Student: Here is the target, the Era-type G domain of the GTPase Era from Chromobacterium violaceum: HCGFVAIVGRPNVGKSTLMNHLIGQKISITSKKSQTTRHRVTGIHTEDAAQFVFVDTPGFQTYHKGALNEALNKSVKDSLGSVDCVLFLLEAMRFTAADREVMALLPKKTPVILVVNKLDKAKDKLTLQAFIDEVTAEFEFAGVEVVSAKHGQRLAELLDQVRPHLPE

And here is the starting design, an 84-residue minibinder: NKEKERENFKFLNDLIIIAAQLASVDDDDKEEEEKILKKMKNAMKKYAPYIDAKKAYRVLMRLEHFMPIDEKLIELIKELVKQQ

Backbone model:
Amino acid sequence: HCGFVAIVGRPNVGKSTLMNHLIGQKISITSKKSQTTRHRVTGIHTEDAAQFVFVDTPGFQTYHKGALNEALNKSVKDSLGSVDCVLFLLEAMRFTAADREVMALLPKKTPVILVVNKLDKAKDKLTLQAFIDEVTAEFEFAGVEVVSAKHGQRLAELLDQVRPHLPE
Amino acid sequence: NKEKERENFKFLNDLIIIAAQLASVDDDDKEEEEKILKKMKNAMKKYAPYIDAKKAYRVLMRLEHFMPIDEKLIELIKELVKQQ
Repeated sequence: HCGFVAIVGRPNVGKSTLMNHLIGQKISITSKKSQTTRHRVTGIHTEDAAQFVFVDTPGFQTYHKGALNEALNKSVKDSLGSVDCVLFLLEAMRFTAADREVMALLPKKTPVILVVNKLDKAKDKLTLQAFIDEVTAEFEFAGVEVVSAKHGQRLAELLDQVRPHLPE
Repeated sequence: NKEKERENFKFLNDLIIIAAQLASVDDDDKEEEEKILKKMKNAMKKYAPYIDAKKAYRVLMRLEHFMPIDEKLIELIKELVKQQ
């Protein structure tokens, strides 16, 4: 398996922290050749039988309404259609209007995994499950995983859910 | 076969990193471009018996969605496909 994985979410939801734990080798492109509105390859994680090429989506952070933003929005959606799996990252117990704006751009034909980032706010299983039920009522996810980006917890389980969606 | 797959993933890892390094090179810096292309040629020699050249080409074409791809790198991988 070798495939492309996007991590998306509203600003300050923990994307960079999660990415840093998932990648084995950071990839940086600093040339003027790079387009700022496209996904960028940010890292690679290699296992014995799988490679995960992670991409960043800076266009979600600067979403604007209007005719010019319609073209940018199409570019973001086209780029998300180019990956094999999307990780939609939420802060546990916090589902905001900004999160719903990101959800509106998620592809319907590409597998999307809901990743709930558990800081120090998770109370009990029932409260967390009620939160997950609320979010999953609004979009059909291919899977759900609760992680701690800060402590690197349950990342192997997250990668296990991604791996079947990557091309052989 | 397990050894071949593992070594091919190491090659693909090098390919992706080298593609990104080439994408960072200024258009007029031919010396740096050739230095990085030499790294690719060395990786091709190092992993030669294990490389799945068609898979390497598919990965490179997928990368084009996310970064500019050096034309000489494309030609190197195309030549490798022809040799298999």

Where do they meet?

Tutor: The binder's helix 1 runs from the target's Asp48–Gln51 segment past Gln25 to the Ile29–Lys33 loop. Helix 3 covers a hydrophobic patch around target Phe4, beside Asp84. All structures and outcomes here are computed predictions, not laboratory measurements.

Student: Taking that as the working design, is S24Y+D27Q+P68Q expected to raise or lower binding?

Tutor: Lower it, most likely. In helix 1, Tyr24 rests against target Ile29, Gln35 and Arg40 but gives up serine's hydrogen bond to the Thr30 backbone. In the binder's loops, Asp27's salt bridge to target Lys33 goes, as does Pro68's packing against it. Any of these losses could contribute.

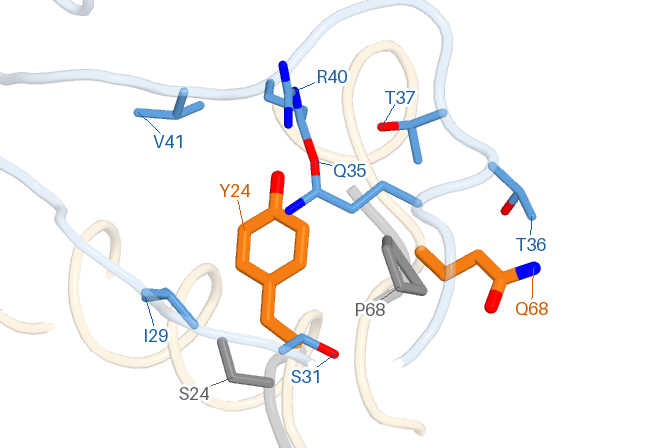
S24Y and P68Q near target Ile29, Gln35 and Thr36, with old side chains gray, new ones orange and target residues blue. Throughout, dashed lines are the polar contacts of just the one model drawn; the text follows the consensus of the predictions, so the two can differ.

Student: Which way does predicted affinity move with L22E?

Tutor: It stays about where it is. Leu22 in helix 1 only grazes target Lys33, while glutamate forms a salt bridge and a backbone hydrogen bond with it. Perhaps the cost of pulling water off the charges offsets the pairing.

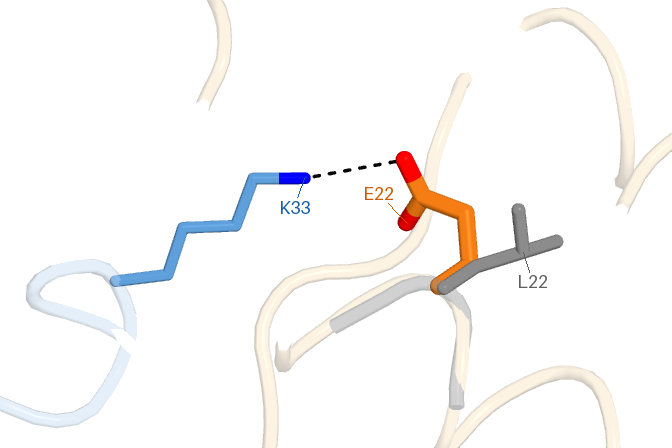
L22E beside target Lys33.

Student: Tighter or looser after R6K+A23T+R62N?

Tutor: Looser, by prediction. In helix 3, Asn62 still meets target Phe4 but loses arginine's salt bridge to Asp84 and hydrogen bond to the Ser82 backbone. Binder Thr23 gives up alanine's packing on target Ile29, while position 6 changes little. The short, neutral asparagine is a plausible cause, though not an isolated one.

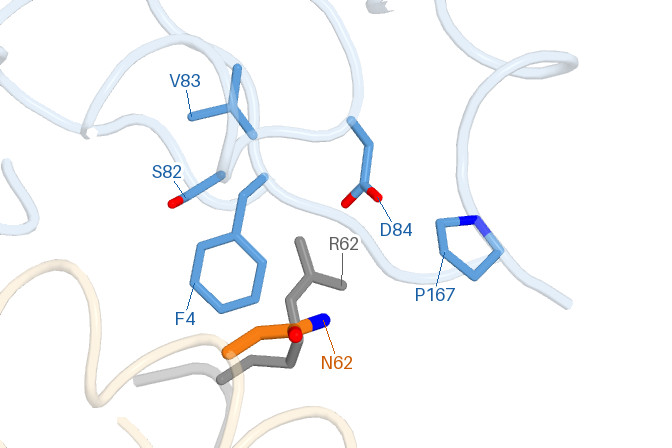
R62N near target Phe4, Ser82 and Asp84.

Student: Should I16Y+A20W+S24Y strengthen or weaken binding?

Tutor: Weaken it greatly, the prediction says. Binder Ile16 and Ala20 originally lie close to target Ile27, and Ser24 bonds to target Thr30. The mutant cannot be placed reliably, so its contacts are unknown. Three aromatic side chains may simply crowd this face of helix 1.

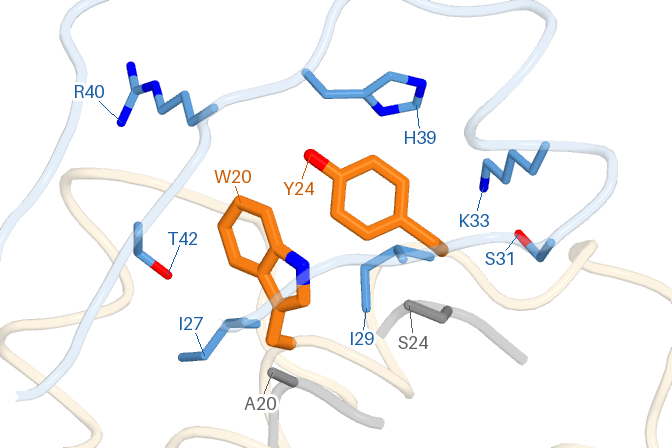
S24Y and A20W with target Ile27, Ile29 and Arg40.

Student: Where does affinity go with E7M+K55E+H65K?

Tutor: Downward, in the model. Glu55 in helix 3 puts a negative charge beside target Glu168, which suggests repulsion. Binder Met7 and Lys65 make no lasting contact, and elsewhere Phe9 loses its hold on target Ala50 and Gln51.

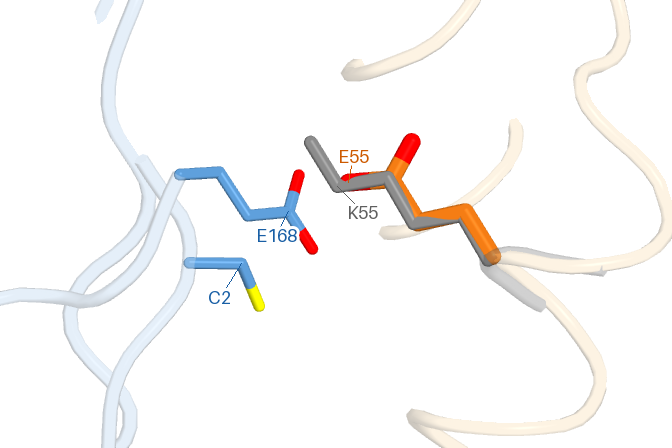
K55E beside target Cys2 and Glu168.

Student: Is binding tighter or looser with I17V+K55Q+R62K?

Tutor: Tighter, as predicted, so this becomes the working design. Val17 in helix 1 settles against target Gln25 and Ile27, where isoleucine only brushes Gln25. Binder Lys62 keeps arginine's contacts with target Phe4, Ser82 and Asp84, and neutral Gln55 stays at the margin. Helix 1 may seat better, but no single mutation can take the credit.

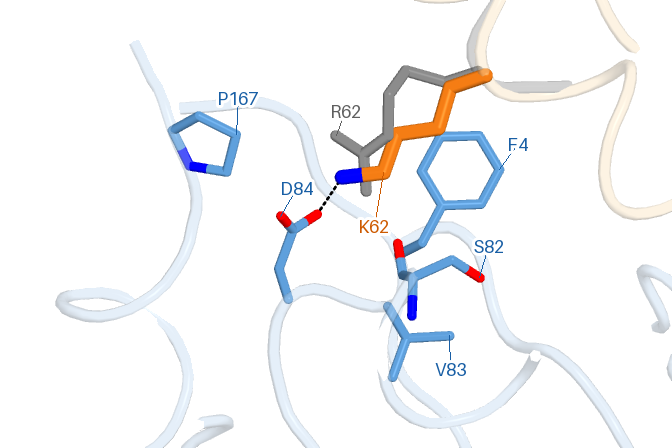
R62K near target Phe4, Ser82 and Asp84.

Student: Would you expect S24N+K62R+E75Q to raise or lower binding?

Tutor: Neither; predicted binding is about unchanged. Binder Asn24 extends serine's hydrogen bonding to the backbones of target Ser28 and Ser31. Arg62 repeats lysine's contacts, and Gln75 in helix 4 is off the interface. Binder Phe9 loses its backbone bond to target Gln51, so gains and losses may cancel.

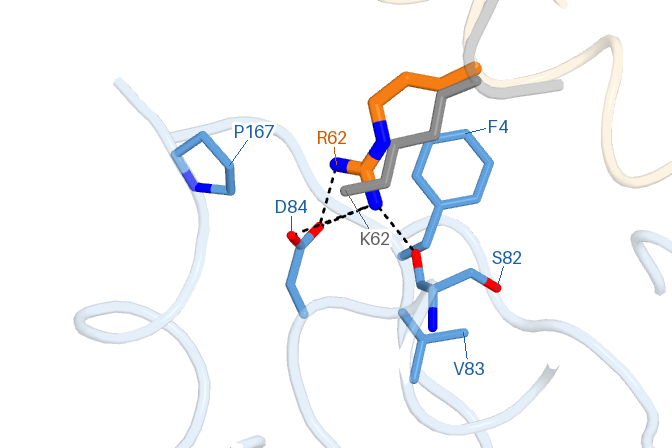
K62R with target Phe4, Ser82 and Asp84.

Student: In which direction does F9E+F66D move affinity?

Tutor: Sharply downward, by prediction. In the working design, Phe9 lies across target Thr46 and Asp48–Gln51, and Phe66 in helix 3 nestles among target Phe4, His39, Val55 and Val83. The mutant has no dependable binding position. Burying carboxylates in place of those rings is probably costly, though their effects cannot be separated.

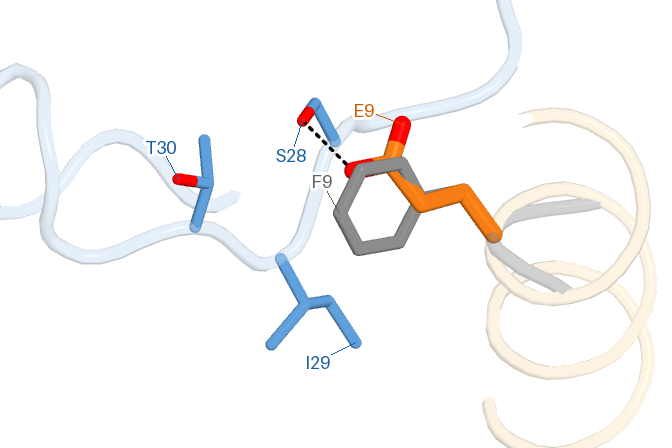
F9E, with the old binder laid onto the new pose, near target Ser28, Ile29 and Thr30.

Student: Tighter or looser with F9L+N13H+E31K?

Tutor: Tighter in the model, and all three carry forward. Binder Leu9 covers less than phenylalanine but keeps target Ala49, Ala50 and the backbone bond to Gln51. One turn along, His13 retains asparagine's contact with target Gln25, reaches Ile44 and hydrogen-bonds to Thr46. Lys31 in helix 2 has no steady partner. The new bond may help, but it isn't tested alone.

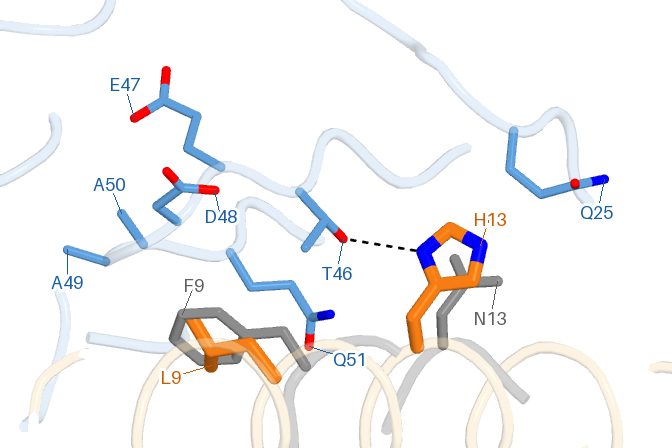
F9L and N13H near target Gln25, Thr46, Ala49 and Gln51.

Student: Would S24N on its own raise or lower binding?

Tutor: It is expected to do neither. Asn24 again bonds to the backbones of target Ser28, Thr30 and Ser31, where serine reaches only Thr30. It also touches target Ile29, which binder Ala23 now releases. Either small polar side chain seems adequate, and Ser24 stays.

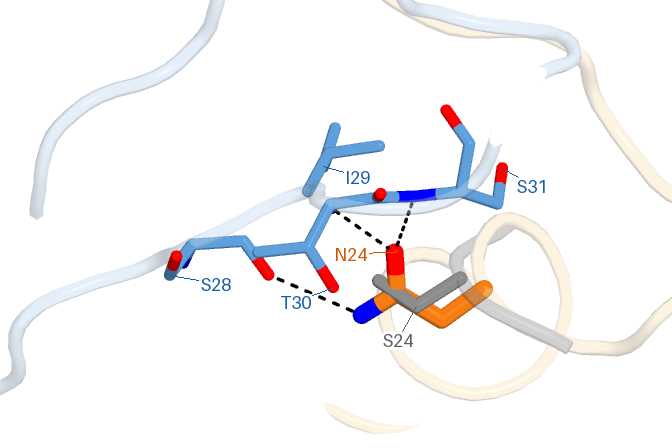
S24N beside target Ser28, Ile29, Thr30 and Ser31.

Student: Which way does E71P shift affinity?

Tutor: Slightly upward, as computed, and it joins the working design. Neither glutamate nor proline at this helix 4 position makes steady contact, so the interface doesn't explain it. Proline might stiffen the backbone near the start of the helix.

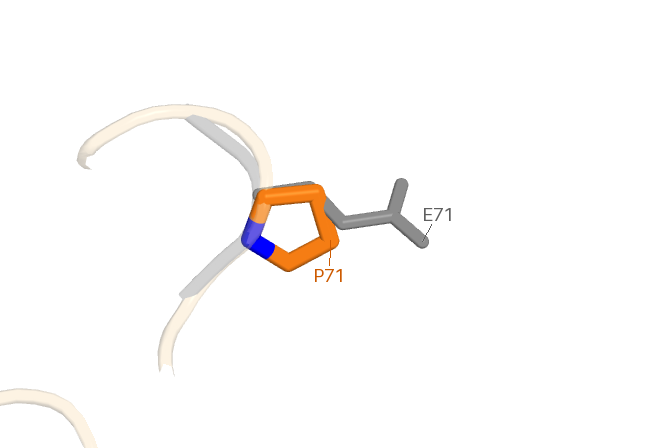
E71P, with no target residue close enough to draw.

Student: Does R6K+V17I+D26E tighten or loosen binding?

Tutor: Neither, really, in the prediction. Lys6 in helix 1 adds a salt bridge to target Asp48, which arginine only leans on. Binder Ile17 sits closer than valine to target Gln25 and Ile27, and loop residue Glu26 skims target Ser31 and Lys32. These extra contacts bring no clear benefit.

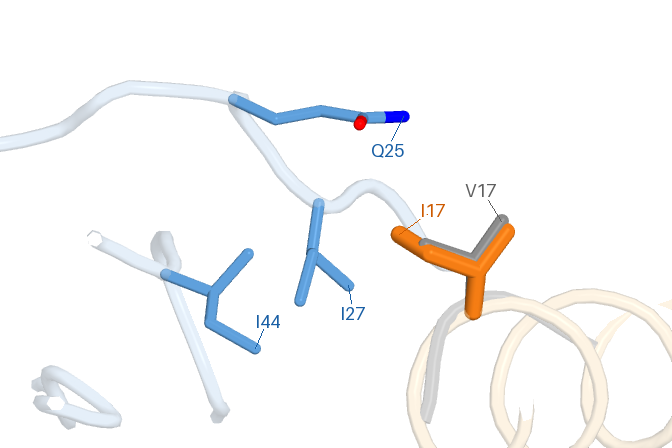
V17I near target Gln25, Ile27 and Ile44.

Student: Is L9F+K62R likely to raise or lower binding?

Tutor: It is predicted to lower it. Binder Phe9 touches more of the target than leucine but loses the backbone bond to Gln51, while Arg62 gains a bond to target Ser82. Binder Leu12 and Phe66 slip off target Cys2 and Val83, respectively. Since K62R also appears in a neutral mutant, the larger ring is the likelier cause.

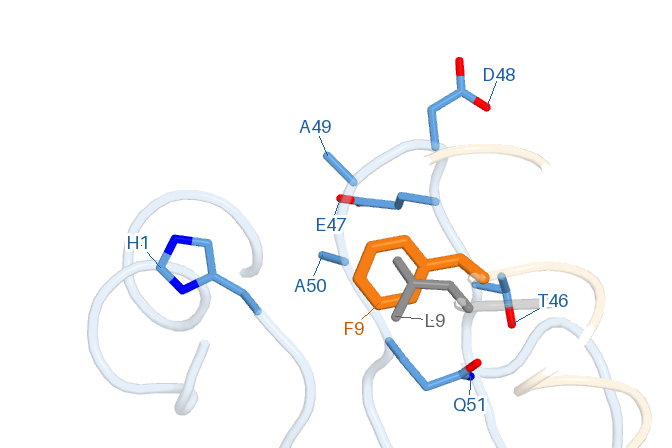
L9F near target His1, Ala49, Ala50 and Gln51.

Student: How does affinity move with R6K+H13K+S24A?

Tutor: Downward, according to the model. Binder Lys13 keeps target Gln25 but loses histidine's contact with Ile44 and bond to Thr46. Ala24 has no hydroxyl to offer the target's Thr30 backbone. Those losses apparently outweigh the salt bridge from Lys6 to target Asp48.

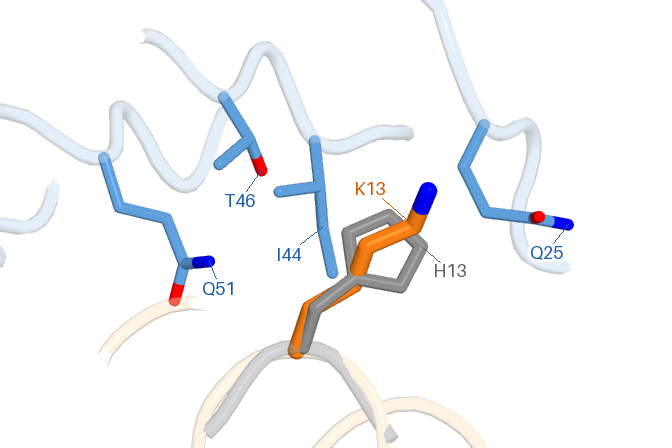
H13K near target Gln25, Ile44 and Thr46.

Student: Tighter or looser after L12Y+S24Q+D27Y?

Tutor: Much looser, by prediction. Tyr12 in helix 1 loses leucine's packing against target Cys2. Binder Gln24 touches target Ile29 but misses the Thr30 backbone, perhaps because it is too long, and Tyr27 cannot replace the salt bridge to target Lys33. Contacts fail at both ends of the site, so the blame may be shared.

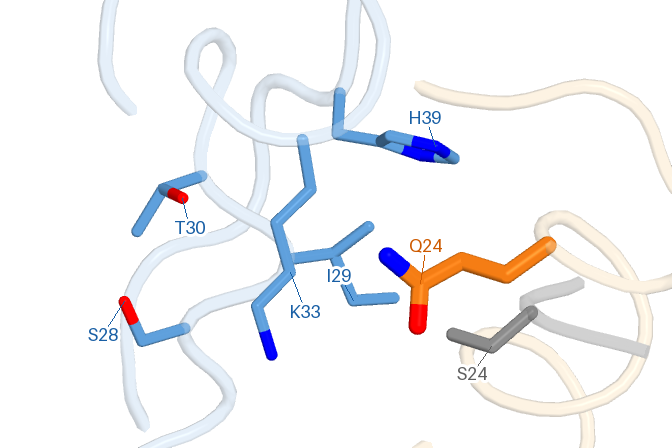
S24Q near target Ile29, Thr30 and Lys33.

Student: Should V17L raise or lower binding?

Tutor: Neither; computed binding holds about level. Binder Leu17 rests against target Gln25 and Ile27, which valine touches only lightly in this working design. Filling that space seems to earn little.

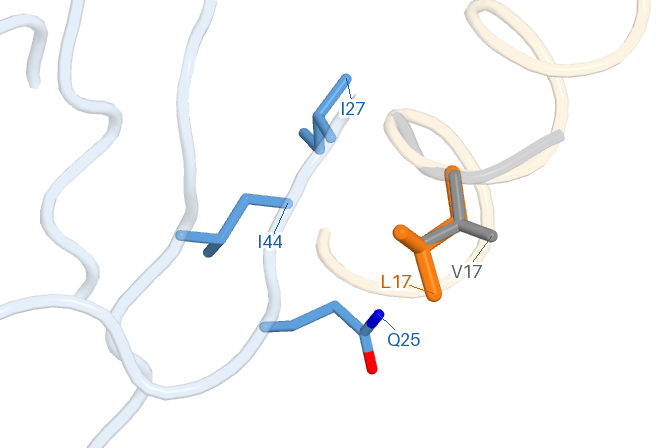
V17L beside target Gln25, Ile27 and Ile44.

Student: Where does E5S+V17Y+H65L take affinity?

Tutor: Nowhere much, in the model. Ser5 in helix 1 gives up glutamate's contact with target Ala49, while Tyr17 fits against target Gln25. In helix 3, Leu65 is as peripheral as histidine. Position 17 appears to have room even for a ring.

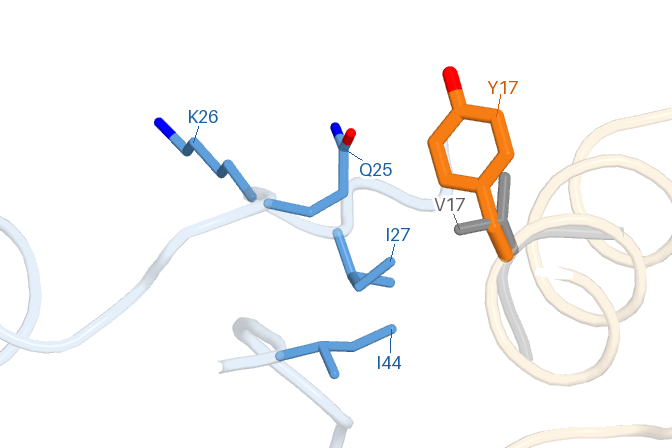
V17Y near target Gln25, Lys26 and Ile27.

Student: Is binding tighter or looser with D14E+K62R+H65K?

Tutor: About the same, as predicted. Binder Arg62 keeps target Phe4 and Asp84 and adds the Ser82 backbone bond. Position 14 stays out of contact and position 65 stays marginal. Either long, positive side chain seems workable at 62.

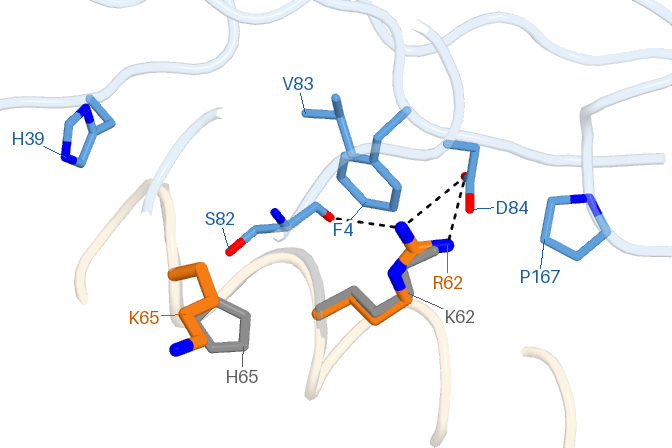
K62R and H65K near target Phe4, His39, Ser82 and Asp84.

Student: Would H13Q+I69V be expected to raise or lower binding?

Tutor: Raise it, most likely, and both are kept. Binder Gln13 preserves histidine's contact with target Gln25 and its bond to Thr46, though not the packing on Ile44. Loop position 69 remains off the interface. Elsewhere, binder Leu9 gains target Gln51 and Val59 gains target Phe4. The flexible amide may let the helices settle, but Val69 could contribute indirectly.

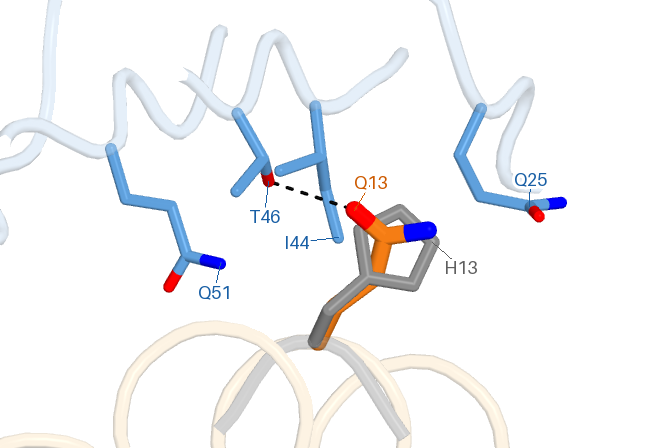
H13Q near target Gln25, Ile44 and Thr46.

Student: Which design comes out best overall?

Tutor: That one, which is F9L+N13Q+I17V+E31K+K55Q+R62K+I69V+E71P relative to the start. Its predicted binding is far better than the starting design's, and its interface is modelled with confidence.

Its sequence is: NKEKERENLKFLQDLIVIAAQLASVDDDDKKEEEKILKKMKNAMKKYAPYIDAKQAYRVLMKLEHFMPVDPKLIELIKELVKQQ

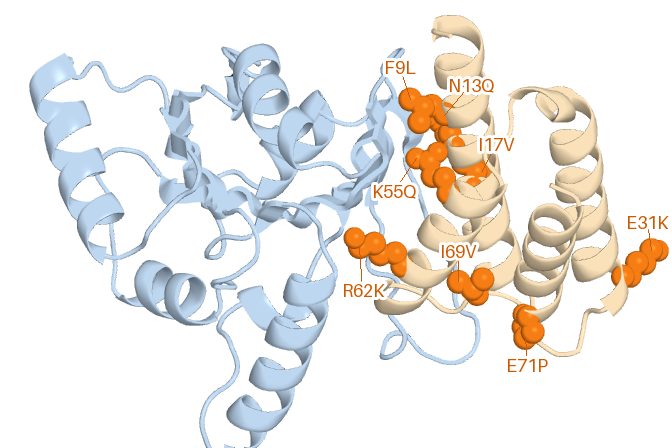
The whole final complex, with the target pale blue, the binder pale orange and side chains that differ from the start as orange spheres.

Student: So what does this target want from a binder?

Tutor: On helix 3, the predictions favor hydrophobic cover for target Phe4, supplied by Val59, Leu63 and Phe66, whose ring also reaches target Val55 and Val83. Position 62 suits a long, positive side chain that lies on target Phe4 and pairs with Asp84, with lysine doing at least as well as arginine.

On helix 1, they favor leucine at 9 against target Ala49–Gln51, leucine at 12 against target Cys2, and glutamine or histidine at 13 to hydrogen-bond with target Thr46. Binder Ala23 and Met67 meet target Ile29. Serine or asparagine at 24 bonds to the target's Thr30 backbone, and Asp27 pairs with target Lys33. Binder position 17 is tolerant.

They disfavor acids replacing the hydrophobic residues at binder positions 9 and 66, an acid at 55, aromatics crowded onto 16, 20 and 24, and losing the polar contacts at 13, 24, 27 or 62. Those warnings come from combined mutations, so each is an inference. Preserve these contacts first, since extra ones often leave predicted binding unchanged.